Mutations in an antibody Fv modelled against a bacterial HIT domain protein

Target, a bacterial HIT domain-containing protein: MDCIFCKIAKKEILKEFIYKDQEMMVFPDINPIAPVHLLIMPKKHIVDFLDLEDNLLFGKLKTVIQKLIKNQKLEDRGYKIIVNGGGAQIINHLHFHLIGPLGKKVSIE

Starting Fv, heavy and light variable domains: VH: QVQLEQSGAEVKKPGSSVKVSCKASGPSFGDFIISWVRQAPGQGLEWMGRIALLADYINYAQKFQGRVTFTADKSTATSYMELRSLKSEDTAVYYCARSRALFSTNPLAVWGLGTTVTVSS VL: DIVMTQSPLSLPVIPGEPASISCRSSQSSPSLYANLFKDWYLQKPGQSPQLLIYLGSYRFSGVPDRFSGSGSGTDFTLTISRVEAEDVGVYYCLQLQKLTQLTFGGGTKLEIK

Predicted starting complex, target first:
Amino acid sequence: MDCIFCKIAKKEILKEFIYKDQEMMVFPDINPIAPVHLLIMPKKHIVDFLDLEDNLLFGKLKTVIQKLIKNQKLEDRGYKIIVNGGGAQIINHLHFHLIGPLGKKVSIE
Amino acid sequence: QVQLEQSGAEVKKPGSSVKVSCKASGPSFGDFIISWVRQAPGQGLEWMGRIALLADYINYAQKFQGRVTFTADKSTATSYMELRSLKSEDTAVYYCARSRALFSTNPLAVWGLGTTVTVSS
Amino acid sequence: DIVMTQSPLSLPVIPGEPASISCRSSQSSPSLYANLFKDWYLQKPGQSPQLLIYLGSYRFSGVPDRFSGSGSGTDFTLTISRVEAEDVGVYYCLQLQKLTQLTFGGGTKLEIK
Repeated sequence: MDCIFCKIAKKEILKEFIYKDQEMMVFPDINPIAPVHLLIMPKKHIVDFLDLEDNLLFGKLKTVIQKLIKNQKLEDRGYKIIVNGGGAQIINHLHFHLIGPLGKKVSIE
Repeated sequence: QVQLEQSGAEVKKPGSSVKVSCKASGPSFGDFIISWVRQAPGQGLEWMGRIALLADYINYAQKFQGRVTFTADKSTATSYMELRSLKSEDTAVYYCARSRALFSTNPLAVWGLGTTVTVSS
Repeated sequence: DIVMTQSPLSLPVIPGEPASISCRSSQSSPSLYANLFKDWYLQKPGQSPQLLIYLGSYRFSGVPDRFSGSGSGTDFTLTISRVEAEDVGVYYCLQLQKLTQLTFGGGTKLEIK
């Protein structure tokens, strides 16, 4: 199966791109689970978080995620940053989820 | 082994409301998306909306906006669909279905057996 | 509004022969990303619907490899390479019409001749 995110990176311009540059792209999840649900990923096909060996790229990913948190006004409203790995992901192209607002307190139940 | 157990059949009068339950077995209920789909006799499937349980984020199909309410009780792993101001055309089988969150697509992988709601005078 | 048409409405097939079911929208959805995410469901007689294909072409766990999905944009297709008696039922496509709004196709009843 061809990677769907690689196809997005190479061929199509999504009108919902929140951010993109030569190395990274950010767009909303098509099936959001919160008012803000963004996917952040390298354009390069990296399968798993364990395969991310480029520290500069990871630093850029971190910086972009931090800017998104501020831009989306999530600083004090509760957010999660999630990556699925080790076979828990459906799409084998490294991507992070930014999700919020969730509130300031997480249920311990 | 995730299963969805729905409440039993109901007979209702026009103008009343109905509340259908959908109990999920297994762990991680808070990470589920519960969708509601109905099917009138001899007709196709009709998407009614969904609730994403992590943030209680609800999206209703436009047709049902204002008449339907989705709720959930995380302590019992049960979600609810309440449809108000019932009409005879609301006679249908009502299904709940589950997707897992955090997958850029949320296919309806697990379905309940359906709850028959009959609206008649 | 985007109109979605599923064809044929009824599909009689001889066991062992191929079958093809189409789902077509009147125009692409507002999001090009959404055009890559289309699902197929089967409702066998007297049963709840069950997932067959997601993301346009991925088979769900336990679905035989005789089922395949293809296409994008305004058209996508479910193909059964060799129909078996157990494949009888009504097939539905599901797609995103606009953000947070999903729509099922009208259904295709597959029958054995």

The site was largely hydrophobic and centered on the target loop from Ile30 to Pro35. The heavy chain covered target Asn31 through Pro35 and reached the strand residues Ile82 and Ile99. Light CDR1 lay against target Ile4, Phe5, Ile13, Phe27 and Ile30. Numbering is sequential along each chain and follows no antibody scheme. All structures and effects on binding reported here were computed, and none was measured.

Mutant 1 combined heavy L102R, heavy T105V and light L96A. Heavy Leu102 had packed against target Ile33, Ile82 and Ile99, heavy Thr105 had grazed target Asn31, and light Leu96 had touched target Ile30. The set was predicted to be harmless but no help, and was not kept. Arginine lost the hydrophobic packing yet retained a backbone hydrogen bond to target Asn84. Alanine still reached Ile30, and valine brushed Ile90 and Ile91. New packing elsewhere, including heavy Ser104 on target Leu39, may have offset the loss.

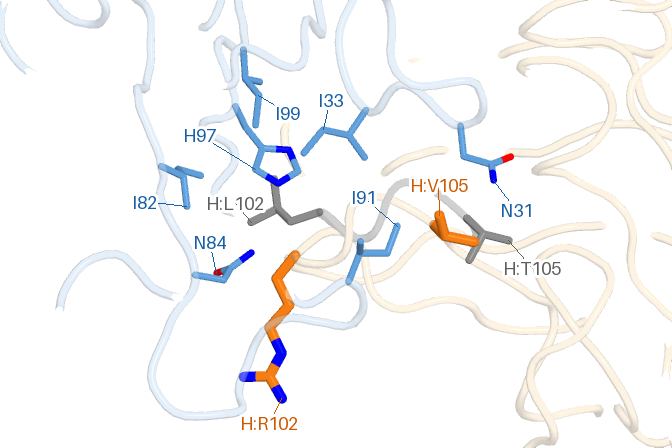
Heavy L102R and T105V near target Ile33, Ile82, Asn84 and Ile99, with old side chains gray, new ones orange and target residues blue. The close-ups each come from a single predicted structure, whose polar contacts are dashed; the text counts only contacts that most of the models share.

Mutant 2 carried heavy I33E, heavy N106E and light Y58K, replacing residues that had touched target Ile33, Asn31 and Met1, respectively. It scored far below the starting design, and its position on the target could not be modelled reliably. Putting charges beside nonpolar residues such as target Ile33 was probably costly, though no single mutation could be blamed.

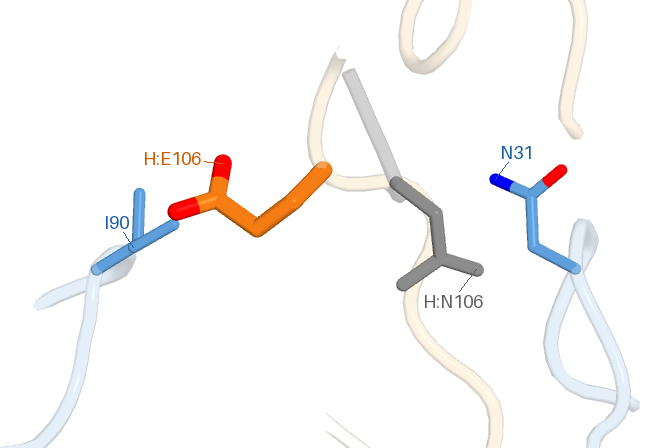
Heavy N106E, overlaid on the earlier pose, with target Asn31 and Ile90.

Mutant 3 altered light CDR1 with S31Y, L32I and Y33D. Light Ser31 had lacked a steady contact, Leu32 had touched target Ile13, and Tyr33 had covered target Phe5, Ile8, Phe27 and Ile30. It ranked about level with the start and was set aside. Aspartate only skimmed target Ile4 and isoleucine made no steady contact, but the new tyrosine lay against target Leu14, Glu16 and Ile30. One aromatic ring may have compensated for the loss of another.

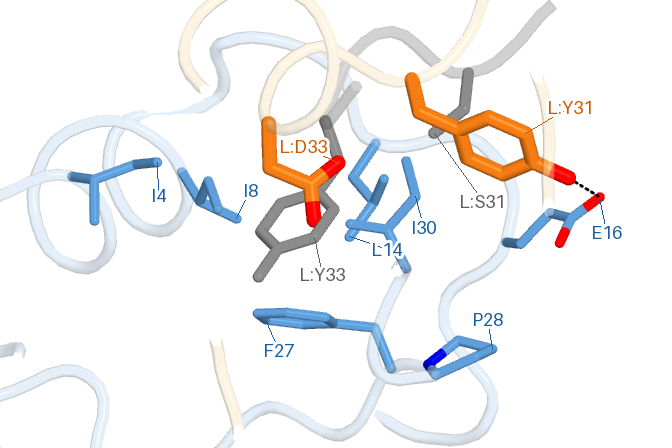
Light Y33D and S31Y with target Ile4, Leu14, Glu16, Phe27 and Ile30.

Mutant 4 brought together heavy A52W, heavy L102F and light Y33I. Heavy Ala52 and Leu102 had both touched target Ile33, while light Tyr33 had rested on the patch around target Phe27. The modelled interaction got much weaker, and no dependable pose emerged. The added rings may have crowded target Ile33, but the light chain mutation could also have contributed.

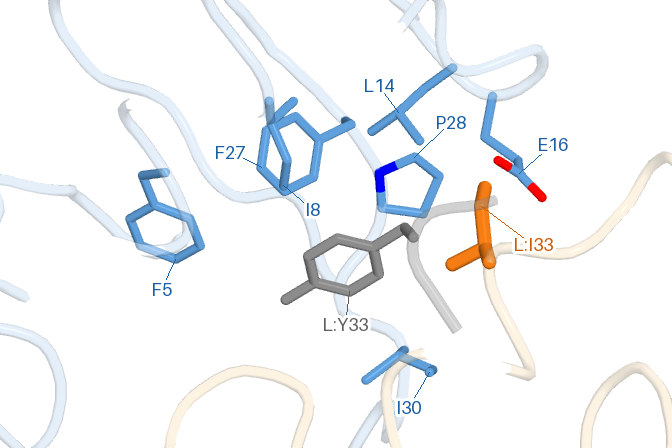
Light Y33I, superposed on the earlier pose, near target Phe5, Ile8, Phe27 and Ile30.

Mutant 5 contained heavy Y57I, heavy L102S and light A34W. Heavy Tyr57 had spanned target Pro32 to Pro35, heavy Leu102 had reached target Ile82 and Ile99, and light Ala34 had met target Ile30. The combination was predicted to be harmful, and its placement was uncertain. Since mutant 1 had tolerated losing the leucine, removal of the broad tyrosine ring or crowding by tryptophan seemed at least as plausible a cause.

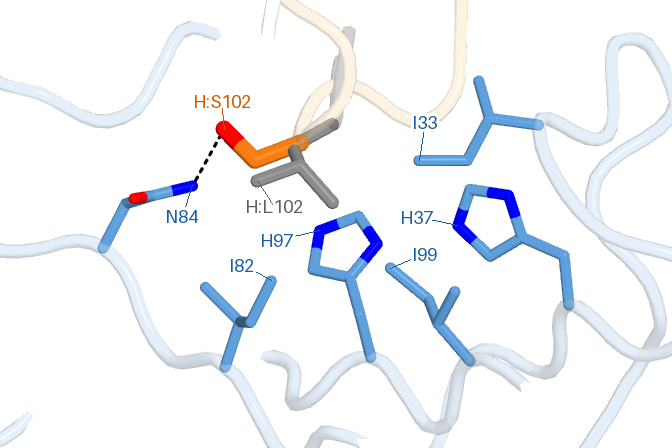
Heavy L102S with target Ile33, Ile82, Asn84, His97 and Ile99.

Mutant 6 had only light L32P, at a leucine that had packed against target Ile13. It scored above the starting design and became the current lead. Proline touched the same isoleucine, so the contacts did not explain the gain. Its ring restricts the backbone and may have held CDR1 in a suitable shape.

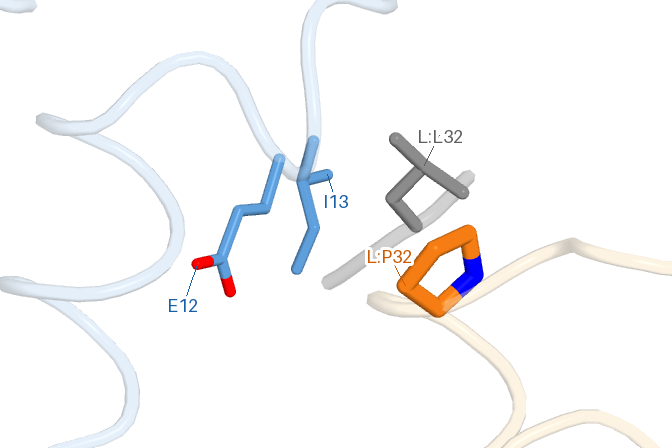
Light L32P beside target Glu12 and Ile13, with the old binder overlaid on the new pose.

Mutant 7 added heavy I58T, heavy A101I and light L102W to the current lead. Heavy Ile58 had made no steady contact, heavy Ala101 had touched target Ile33, and light Leu102 had just reached target Asn31. The ranking was essentially unchanged, so none was adopted. Threonine stayed out of the interface, isoleucine kept the Ile33 contact, tryptophan packed against Asn31, and light Leu99 picked up target Pro32. There appeared to be room for this extra bulk but little reward.

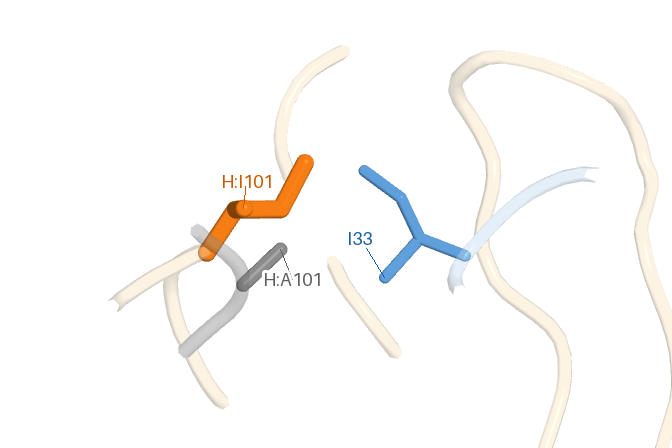
Heavy A101I next to target Ile33.

Mutant 8 comprised heavy R50L, light P32I and light L99V. Heavy Arg50 had lain against target Asn31 and hydrogen-bonded to the backbone of target Pro32. Light Pro32 and Leu99 had touched target Ile13 and Ile30, respectively. Together the mutations were predicted to destabilize the complex. Both light positions kept their partners, and the isoleucine also reached target Ile4, but heavy Leu50 had no steady contact. Losing the hydrogen bond, the proline's rigidity or both probably accounted for the decline.

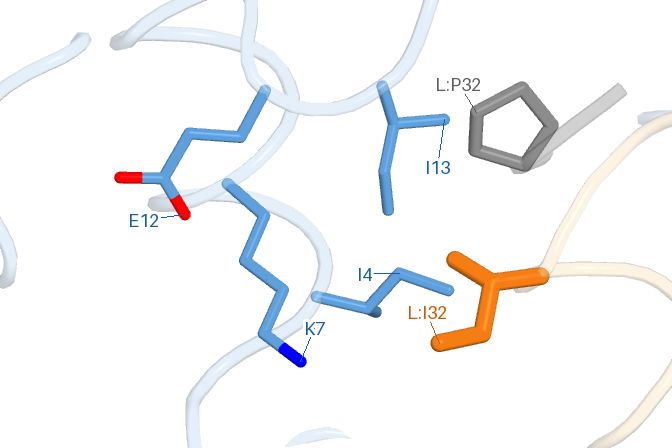
Light P32I with target Ile4, Lys7, Glu12 and Ile13.

Mutant 9 was heavy S104K alone. The serine had made only glancing contacts with target Asp29, Asn31, Leu39, Ile91 and His95. This mutant scored about the same as the current lead, which stayed in place. Lysine instead brushed target Gly87, Ala88 and Ile90, apparently trading one loose arrangement for another.

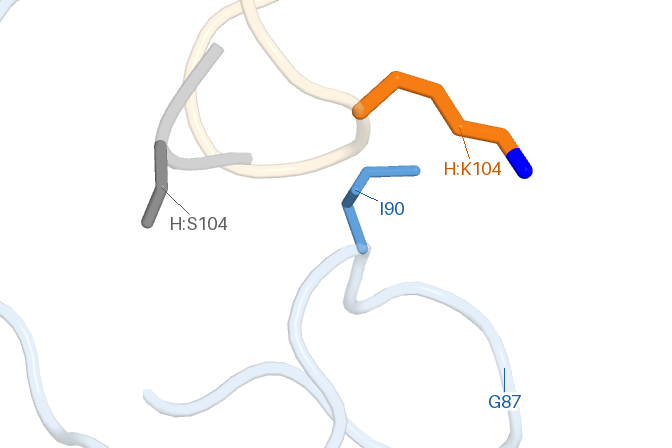
Heavy S104K near target Gly87 and Ile90, with the old binder superposed on the new pose.

Mutant 10 made the single mutation heavy R50I, at the arginine that had engaged target Asn31 and the Pro32 backbone. It ranked far worse than the current lead and could not be placed with confidence. Isoleucine, like the leucine in mutant 8, is shorter than arginine and cannot donate a side-chain hydrogen bond. Both results suggested that this polar link anchored the Fv on the loop.

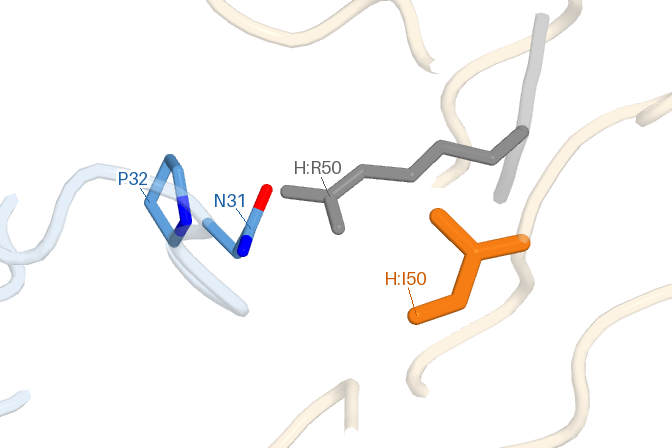
Heavy R50I with target Asn31 and Pro32.

Mutant 11 joined heavy S104K to light F37Y and light T100A. Heavy Ser104 had been loosely engaged, light Phe37 had packed against target Ile30, and light Thr100 against target Pro32. The modelled interaction got stronger, and all three mutations passed into the current lead. Lysine hydrogen-bonded to the backbone of target Gly87 and packed against Ala88, while tyrosine made only light contacts. Light Ala100 formed a backbone-to-backbone hydrogen bond with target Ile30, and heavy Arg50 gained a hydrogen bond to target Asn31. These bonds probably outweighed the packing lost at heavy Ile33 and light Leu36. Because S104K alone had been neutral, the gain seemed to need at least one light chain mutation.

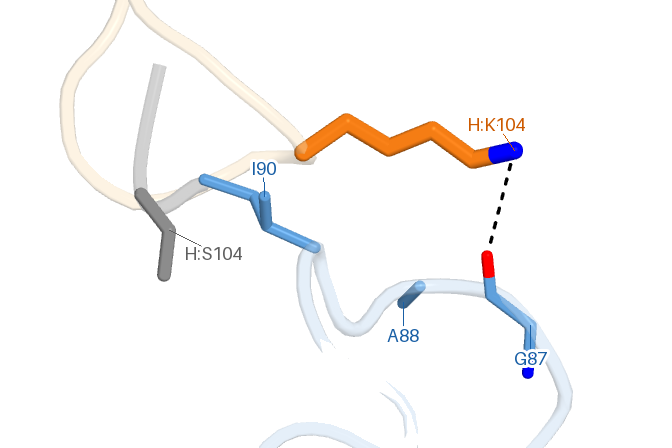
Heavy S104K with target Gly87, Ala88 and Ile90, the old binder being laid onto the new pose.

Mutant 12 introduced heavy A52Q, heavy Y57R and light S31P. Heavy Ala52 had touched target Ile33, heavy Tyr57 had covered target Pro32 to Pro35, and light Ser31 had skimmed target Lys15 and Ile30. The set was predicted to be very harmful and gave no trustworthy pose. Glutamine and arginine were probably poor partners for this nonpolar stretch, though proline may also have distorted light CDR1.

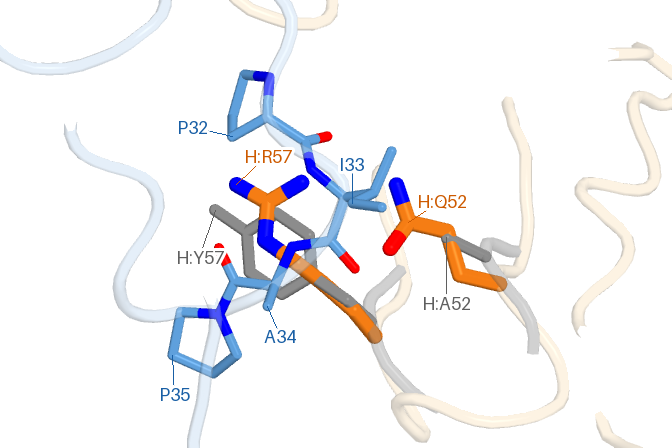
Heavy Y57R and A52Q, overlaid on the earlier pose, with target Pro32, Ile33, Ala34 and Pro35.

Mutant 13 carried heavy D31L, light Y33F and light L96V. Heavy Asp31 had lacked a steady contact, light Tyr33 had by now settled on target Ile4 and Ile30, and light Leu96 had packed against target Ile30 and Asn31. It scored below the current lead. Phenylalanine added contacts with target Phe5 and Phe27, valine only grazed its partners, and the new heavy leucine found none. Looser packing at light position 96 was a doubtful explanation, since mutant 1 had tolerated alanine there, and the cause remained unclear.

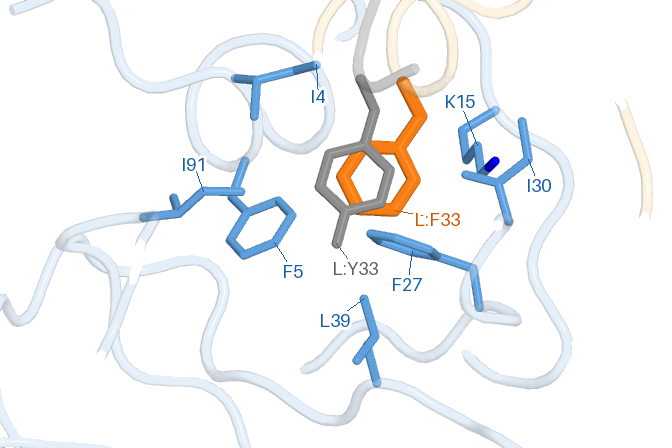
Light Y33F among target Ile4, Phe5, Phe27 and Ile30.

Mutant 14 combined heavy L54R, heavy R100T and light L96Y. Heavy Leu54 had touched target Leu102, heavy Arg100 had made no steady contact, and light Leu96 had sat on target Ile30 and Asn31. It ranked worse than the current lead. The pose shifted, and the new arginine, still against target Leu102, lay close to the positive charge of target Lys80. Tyrosine hydrogen-bonded to target Asn31, while heavy Arg50 lost its own bond to that residue and heavy Leu102 left target Ile82. Charge repulsion and the disturbed anchor may both have contributed.

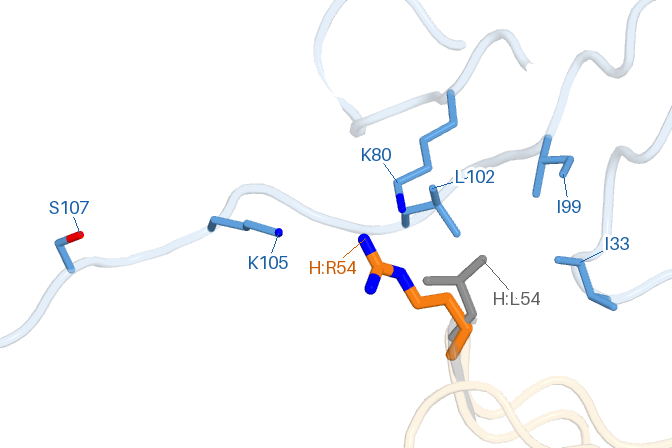
Heavy L54R with target Ile33, Lys80, Ile99 and Leu102.

Mutant 15 tested light Y33L by itself, replacing the tyrosine that had touched target Ile4 and Ile30. It was predicted to stabilize the complex and became the current lead. Leucine kept Ile4, gave up Ile30 and packed against target Phe5 and Phe27. A flexible, nonpolar side chain probably fitted this patch well. Phenylalanine had reached the same residues in mutant 13, but its accompanying mutations prevented a direct comparison, as did those made with aspartate and isoleucine.

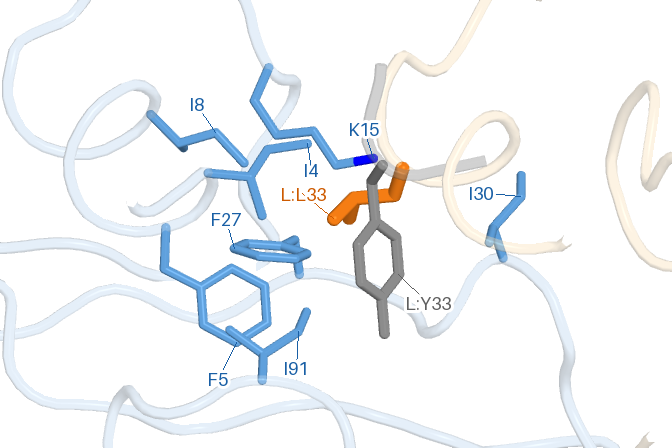
Light Y33L among target Ile4, Phe5, Phe27 and Ile30.

Mutant 15 was the best design overall, carrying heavy S104K and light L32P, Y33L, F37Y and T100A. It scored far above the start, although its predicted interface was only moderately certain.

Final Fv: VH: QVQLEQSGAEVKKPGSSVKVSCKASGPSFGDFIISWVRQAPGQGLEWMGRIALLADYINYAQKFQGRVTFTADKSTATSYMELRSLKSEDTAVYYCARSRALFKTNPLAVWGLGTTVTVSS VL: DIVMTQSPLSLPVIPGEPASISCRSSQSSPSPLANLYKDWYLQKPGQSPQLLIYLGSYRFSGVPDRFSGSGSGTDFTLTISRVEAEDVGVYYCLQLQKLAQLTFGGGTKLEIK

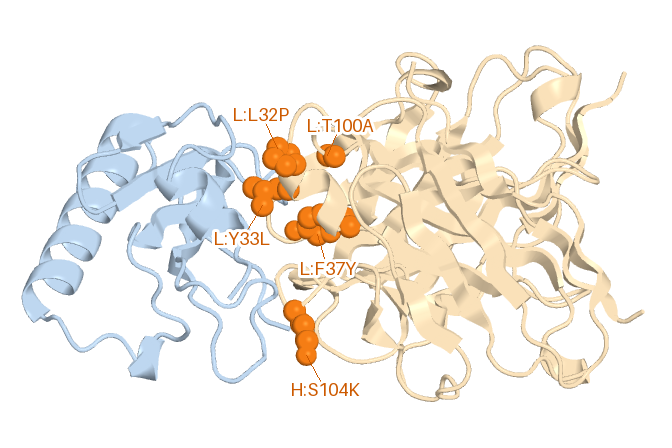
The whole final complex, with the target pale blue, the binder pale orange and side chains that differ from the start as orange spheres.

The predictions favored a binder that combined nonpolar packing with well-placed hydrogen bonds. On the heavy chain, the clearest preference was for Arg50, bonded to target Asn31 and the Pro32 backbone. The best design also kept a small Ala52 against target Ile33, an aromatic Tyr57 over target Pro32 to Pro35, and Leu102 against target Ile82 and Ile99, though none of these was tested alone. Heavy Lys104 reached the backbone of target Gly87 and Ala88 but was part of a gain only alongside light Tyr37 and Ala100.

On the light chain, single mutations supported a rigid proline at position 32 beside target Ile13 and a leucine at position 33 against target Ile4, Phe5 and Phe27. Light Tyr37, Leu96 and Leu99 packed around target Ile30, whose backbone bonded to light Ala100. The predictions argued most directly against an aliphatic residue at heavy position 50. Less firmly, since the evidence came from combined mutations, they disfavored charged or polar groups against target Ile33, large rings crowded around it, loss of heavy Tyr57, and positive charge near target Lys80.